# Substitutions in a minibinder against the SMC4 hinge

The target is the SMC hinge domain of mouse structural maintenance of chromosomes protein 4 (SMC4).

Target sequence: PGIYGRLGDLGAIDEKYDIAISSCCHALDYIVVDSIDTAQECVNFLKKHNIGIATFIGLDKMTVWAKKMSKIQTPENTPRLFDLVKVKNEEIRQAFYFALRDTLVANNLDQATRV

Starting binder: NPPLGGAAERRRPVPPDMQRRLAALRDELRSRGFDADVFGNVDPKGRGRIVIEYAPSVDADELREAVADLADRYLGIPGSANNPNILFVFKRLD

A model of the two together, with the target as the first chain:
């Protein structure tokens, strides 16, 4: 049918980062679909049946992020949340980059440990 | 692994004392010239996350250094900057 499900259900992250990613990323609740056309069908279905409102991510529109997803230089022990998410395929990874961009996370702000 | 974005933990009310501390940290960062906002929560056990949102004009490395300098004093938890149970999230608003 072209519907993948809620973005947050399509990836996994070490539990220590779960509250951090949830705190800064509302798009985890968005519904991932294969295309904008599928999203429109879903919107029409929701309206027709008065089920509610959802926000959609169309994978066909996420290819623009492919180059920006490339690994970036980050401070020691300050990884990008995007790089910590595990997904089954590259299509889903692109949607996570849309949601997270280059947001950084750290539990050690003291940089004295660089060698 | 549980689904990402479990709702219960992130929806805990922020205690008034923590709200005051986060506002003070934000105000100090702004007084140093960082166009930033600070929010988050740390529970009584010292676990949690602090989110620093900043404007694109802000130098992220300088911001991180400023937060590292200020965290222990403003959060009231000794060693906050290096506490493995407290995550600092730096999100650029663009």
């Amino acid at each position: 049918p072209g519907i993948y499900g809620r973005l947050g259900d399509l990836g996994a992250i070490d539990e220590k980062y779960d509250i951090a990613i949830s705190s800064c990323c509302h798009a985890l609740d968005y519904i991932v679909v294969d295309s904008i056309d599928t999203a429109q069908e879903c919107v029409n279905f929701l309206k027709k049946h008065n089920i509610g409102i959802a926000t959609f991510i169309g994978l066909d529109k996420m290819t623009v992020w492919a180059k920006k997803m490339s690994k970036i230089q980050t401070p020691e022990n300050t990884p990008r949340l995007f790089d910590l998410v595990k997904v089954k395929n590259e299509e889903i990874r692109q949607a996570f980059y849309f949601a997270l961009r280059d947001t950084l996370v750290a539990n050690n702000l003291d940089q004295a440990t660089r060698v | 692994n549980p689904p990402l974005g479990g709702a219960a933990e992130r929806r805990r009310p922020v205690p008034p004392d923590m709200q005051r501390r986060l506002a003070a940290l934000r105000d100090e960062l702004r007084s140093r010239g960082f166009d930033a906002d600070v929010f988050g929560n740390v529970d009584p056990k010292g676990r949690g996350r602090i989110v620093i949102e900043y404007a694109p004009s802000v130098d992220a490395d300088e911001l991180r250094e400023a937060v590292a300098d200020l965290a222990d004093r403003y959060l009231g938890i000794p060693g906050s900057a290096n506490n493995p149970n407290i995550l600092f999230v730096f999100k650029r608003l663009d």

All structures and binding outcomes here are predictions from modeling, and none has been measured.

## Arginine in place of Gly6

The starting binder is the first reference. Its Gly6, in the first helix, only grazes target Ser22. There is reason to expect that arginine here makes binding neither stronger nor weaker.

The arginine hydrogen-bonds to Ser22 through its backbone, but binder Glu9 ends up near the like-charged target Asp18, which may cancel the benefit. The reference stays.

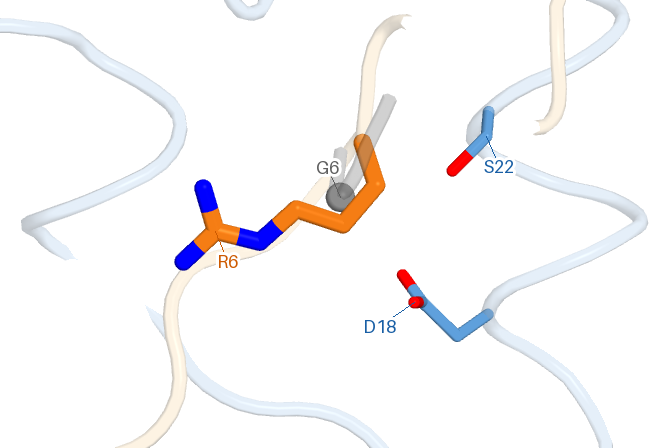
Arginine (orange) in place of Gly6 (gray), with target Asp18 and Ser22 (blue). Throughout, dashed lines are the polar contacts of just the one model drawn; only those that persist from model to model count as bonds in the text.

## Phenylalanine in place of Leu4, threonine in place of Ile86

Binder Leu4, in a loop, nestles among target Gly8, Gly11, Ala12, Ile13, Leu28 and Phe96, with backbone hydrogen bonds to Arg6 and Gly8. Binder Ile86, in the third strand, brushes target Ala106 and Asn107. For this pair, predicted binding is about level with the reference.

The ring reaches target Ile21, but position 4 loses its hydrogen bonds, possibly an even trade. Threonine remains peripheral. Neither is kept.

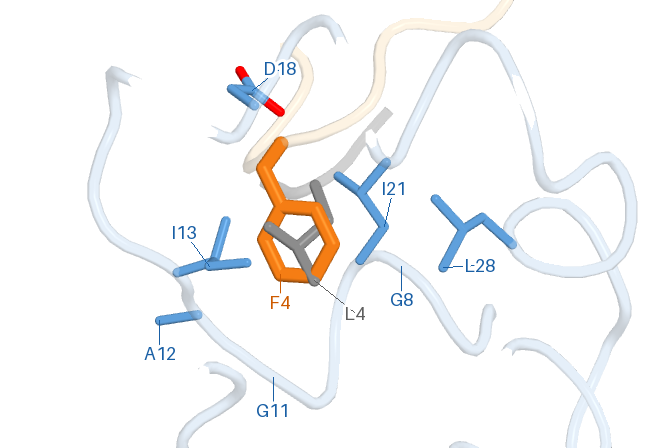
Phenylalanine in place of Leu4, with target residues including Ile13, Ile21 and Leu28.

## Phenylalanine in place of Leu4 alone

This candidate changes only the leucine in that largely nonpolar pocket. The binder's modeled hold stays about as it was.

Phenylalanine adds contact with target Ile21 and Val85 and again gives up the backbone bonds. The pocket seems to accept a larger side chain without rewarding it, so leucine stays.

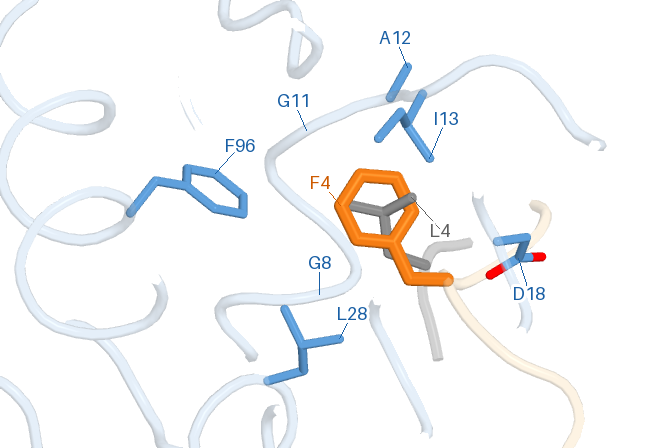
Phenylalanine in place of Leu4, with target residues including Ile13, Leu28 and Phe96.

## Arginine in place of Asp61, proline in place of Gly79

Binder Asp61, in the third helix, skims target Pro75, while binder Gly79, in a loop, has no lasting partner. There is reason to expect much stronger binding from the pair, and this candidate becomes the reference.

Arg61 meets target Val115 and hydrogen-bonds to the backbone of Thr113. Pro79 forms backbone bonds with target Leu109 and Asp110, and binder Ser80 and Asn82 gain bonds to target Asn108. Proline may stiffen the loop into a suitable shape, though the two contributions cannot be separated.

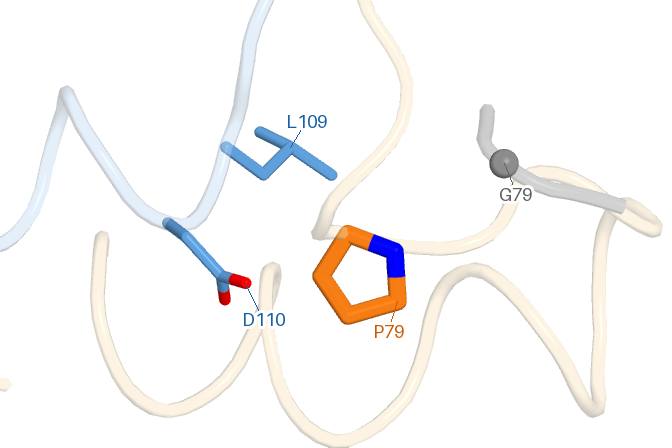
Proline in place of Gly79, with target Leu109 and Asp110 and the old binder laid onto the new pose.

## Tyrosine in place of Ala71

Binder Ala71, in the third helix, lies just within reach of target Leu109. With tyrosine, the prediction is weaker binding than the reference.

The ring rests against Leu109 and hydrogen-bonds to target Asp110, but binder Arg64 and Glu65 lose target Ala112 and Thr113, respectively. The added bulk probably displaces the helix, and alanine stays.

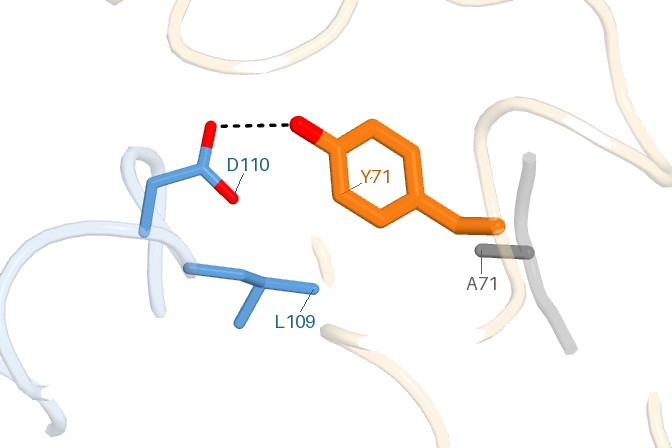
Tyrosine in place of Ala71, with target Leu109 and Asp110.

## Alanine in place of Phe88, leucine in place of Val89

In the binder's third strand, Phe88 pairs its backbone with target Ala106 and leans on Leu109, while Val89 sits against target Ala20 and Cys24. Together, the substitutions leave the predicted hold far looser, and both are dropped.

The binder cannot be placed reliably, so there are no new contacts to interpret. Losing the ring, crowding the target helix or both could be responsible.

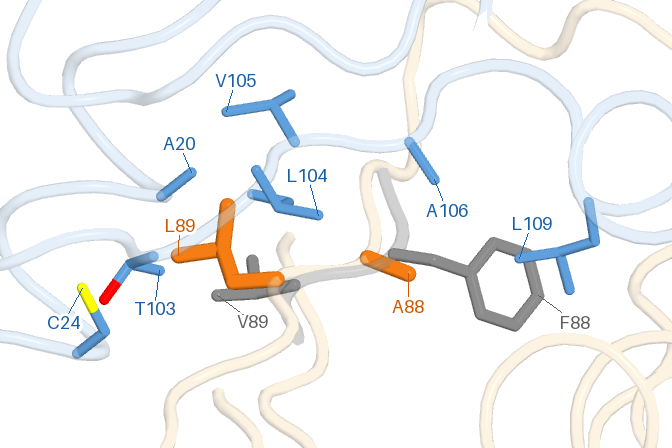
Alanine in place of Phe88 and leucine in place of Val89, with target residues including Ala20, Cys24, Ala106 and Leu109.

## Arginine in place of Ala81

Binder Ala81, in the Pro79 loop, lightly touches target Asn107 and Asn108. There is reason to expect that arginine weakens binding.

Its backbone bonds to target Asp110, but binder Arg64 loses target Ala112 and binder Val67 loses target Leu109. A long side chain here may unseat the third helix. The reference stands.

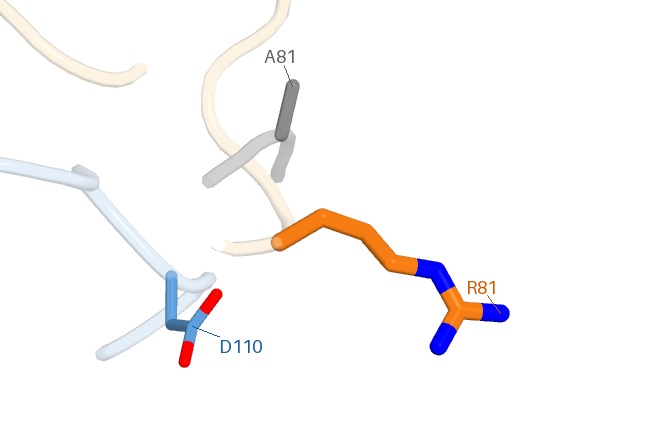
Arginine in place of Ala81, with target Asp110.

## Glycine in place of Ser80

In the same loop, binder Ser80 hydrogen-bonds through its backbone to target Asn108 and Asp110. With glycine, computed binding falls below the reference.

Those bonds give way to one with target Gln111, and binder Arg64 again loses target Ala112. Glycine's flexibility probably lets the loop settle differently, so serine is retained.

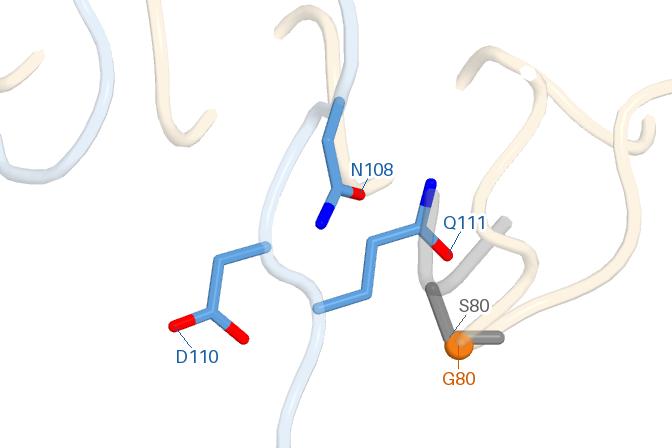
Glycine in place of Ser80, with target Asn108, Asp110 and Gln111.

## Valine in place of Gly48

Binder Gly48, in the second strand, makes no consistent contact with the target. Valine leaves the modeled hold tighter, and this candidate becomes the reference.

Valine has no regular partner either, so direct contact does not explain the gain. Branched side chains like valine's suit strands, and it may steady the fold. Elsewhere, binder Arg10 gains a salt bridge with target Asp18, and binder Arg11 reaches target Ile19 and Ser22.

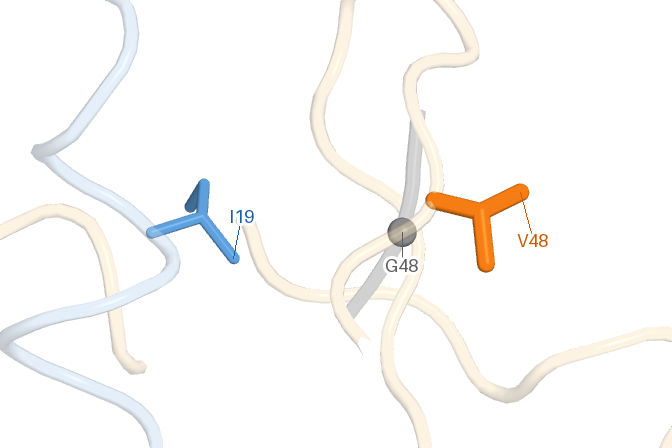
Valine in place of Gly48, with target Ile19.

## Alanine in place of Phe88 alone

Binder Phe88 still pairs with target Ala106 and lies against Leu109. For alanine, the prediction is much weaker binding than the reference.

The backbone bond survives, but the Leu109 contact disappears, suggesting that strand pairing needs the ring's nonpolar support. That loss could also account for the earlier paired result. Phenylalanine stays.

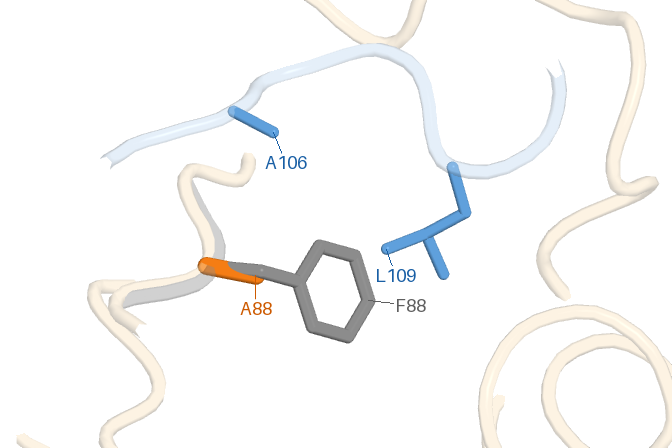
Alanine in place of Phe88, with target Ala106 and Leu109.

## Tyrosine in place of Pro79, glutamine in place of Asn82

In the binder's loop, Pro79 bonds to the backbone of target Leu109 and Asp110, and Asn82 bonds to target Asn108. Replacing both leaves the expected hold far looser.

Tyrosine engages Leu109 but not Asp110, and glutamine finds no stable partner. The loop has probably lost its close fit, though neither substitution can be blamed alone. Both are discarded.

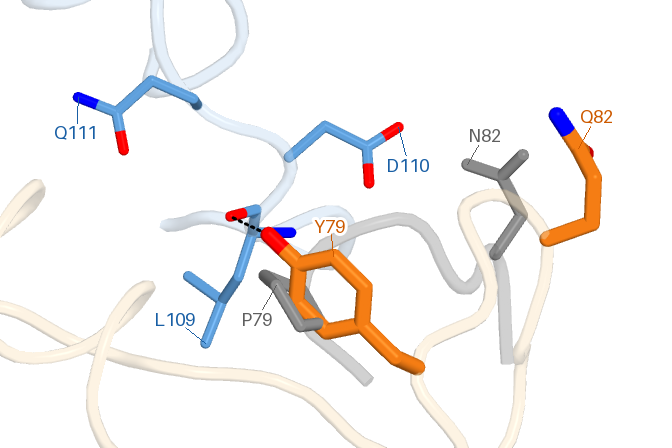
Tyrosine in place of Pro79 and glutamine in place of Asn82, with target Leu109, Asp110 and Gln111 and the old binder laid onto the new pose.

## Leucine in place of Arg64, asparagine in place of Asp94

Binder Arg64, in the third helix, touches target Leu104 and Ala112 and hydrogen-bonds to the latter's backbone. The binder's last residue, Asp94, forms a salt bridge with target Arg101. There is reason to expect much weaker binding from this candidate.

Leucine touches target Ala112 and Thr113, but its side chain cannot hydrogen-bond. Asparagine reduces the salt bridge to a hydrogen bond. Either loss might matter, and neither substitution is kept.

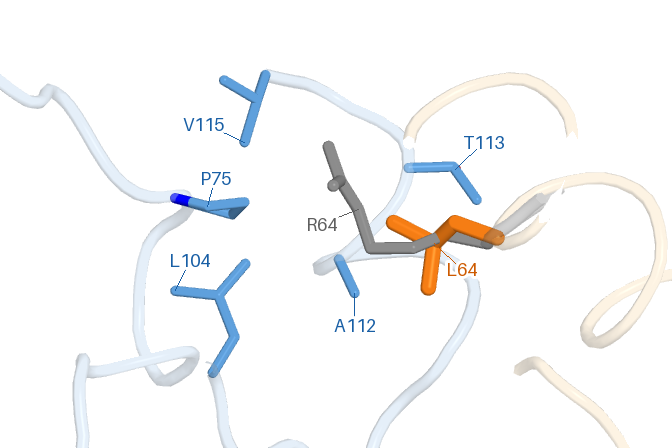
Leucine in place of Arg64, with target residues including Leu104, Ala112 and Thr113.

## Alanine in place of Arg49

Binder Arg49, in the second strand, lies across target Ile19 and Ala20 and bonds to the backbone of Lys16. With alanine, predicted binding improves greatly, making this the reference.

Alanine keeps both nonpolar contacts, while binder Arg47 now rests against target Glu15 and binder Val51 against target Ser23. A short side chain likely lets the strand sit closer to the target helix, outweighing the lost bond.

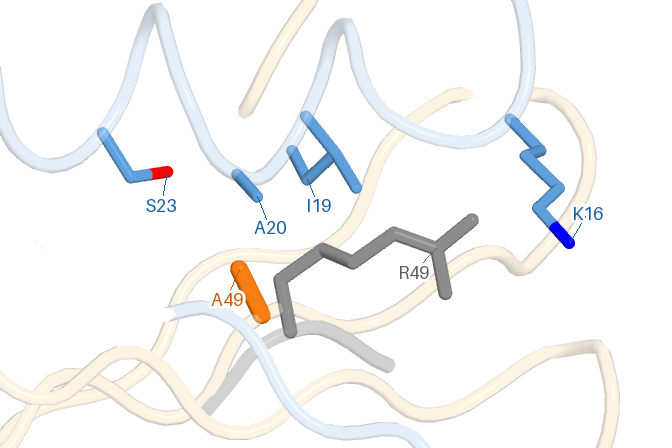
Alanine in place of Arg49, with target Lys16, Ile19, Ala20 and Ser23.

## Lysine in place of Asn1, tyrosine in place of Ala8

The binder's terminal Asn1 grazes target Ala12, and its Ala8, in the first helix, grazes target Ser22. The substitutions leave the computed hold about as it was.

Lysine settles against Ala12 and tyrosine hydrogen-bonds to target His26, but bonds to target Asn107 and the Arg101 salt bridge are lost, perhaps offsetting these gains. The reference stays.

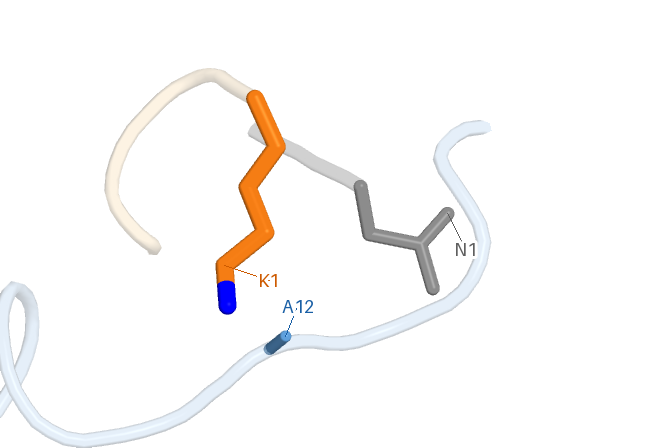
Lysine in place of Asn1, with target Ala12 and the old binder laid onto the new pose.

## Aspartate in place of Asn82

From its loop, binder Asn82 touches and hydrogen-bonds to target Asn108. With aspartate, predicted binding is essentially unchanged from the reference.

The similarly sized side chain preserves that bond, which may explain why it is tolerated. Asparagine stays.

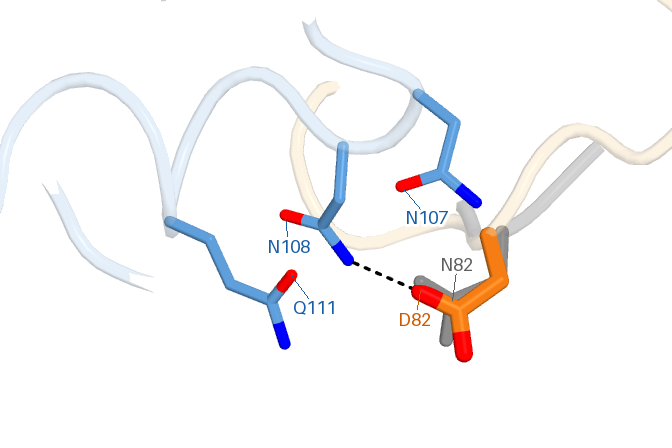
Aspartate in place of Asn82, with target Asn107, Asn108 and Gln111.

## What this target wants from a binder

The best candidate has valine in place of Gly48, alanine in place of Arg49, arginine in place of Asp61 and proline in place of Gly79. Its interface is confidently modeled, and it is predicted to bind far better than the start.

Final binder: NPPLGGAAERRRPVPPDMQRRLAALRDELRSRGFDADVFGNVDPKGRVAIVIEYAPSVDARELREAVADLADRYLGIPPSANNPNILFVFKRLD

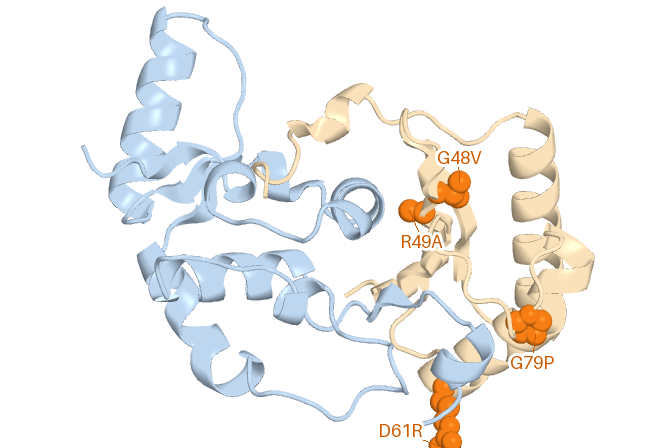
The final complex, with the target pale blue, the binder pale orange and side chains that differ from the start as orange spheres.

The predictions favor a binder strand paired with target Leu104 and Ala106, with binder Phe88 and Phe90 covering target Leu109. Beside it, they favor a restrained loop with Pro79, Ser80, a small residue at 81 and asparagine or aspartate at 82, bonding along target Asn107 to Asp110.

Facing target Ile19 and Ala20, alanine is preferred to arginine at binder position 49, with valine next door at 48. Binder position 4 accepts either leucine or phenylalanine. Binder Arg64 and Asp94, tested only together, are best kept for their polar contacts.

The predictions discourage removing the binder's Phe88 ring, placing glycine at 80, enlarging 79 and 82 together, or adding bulk at 71 or 81, where a new hydrogen bond comes with lost contacts along the third helix.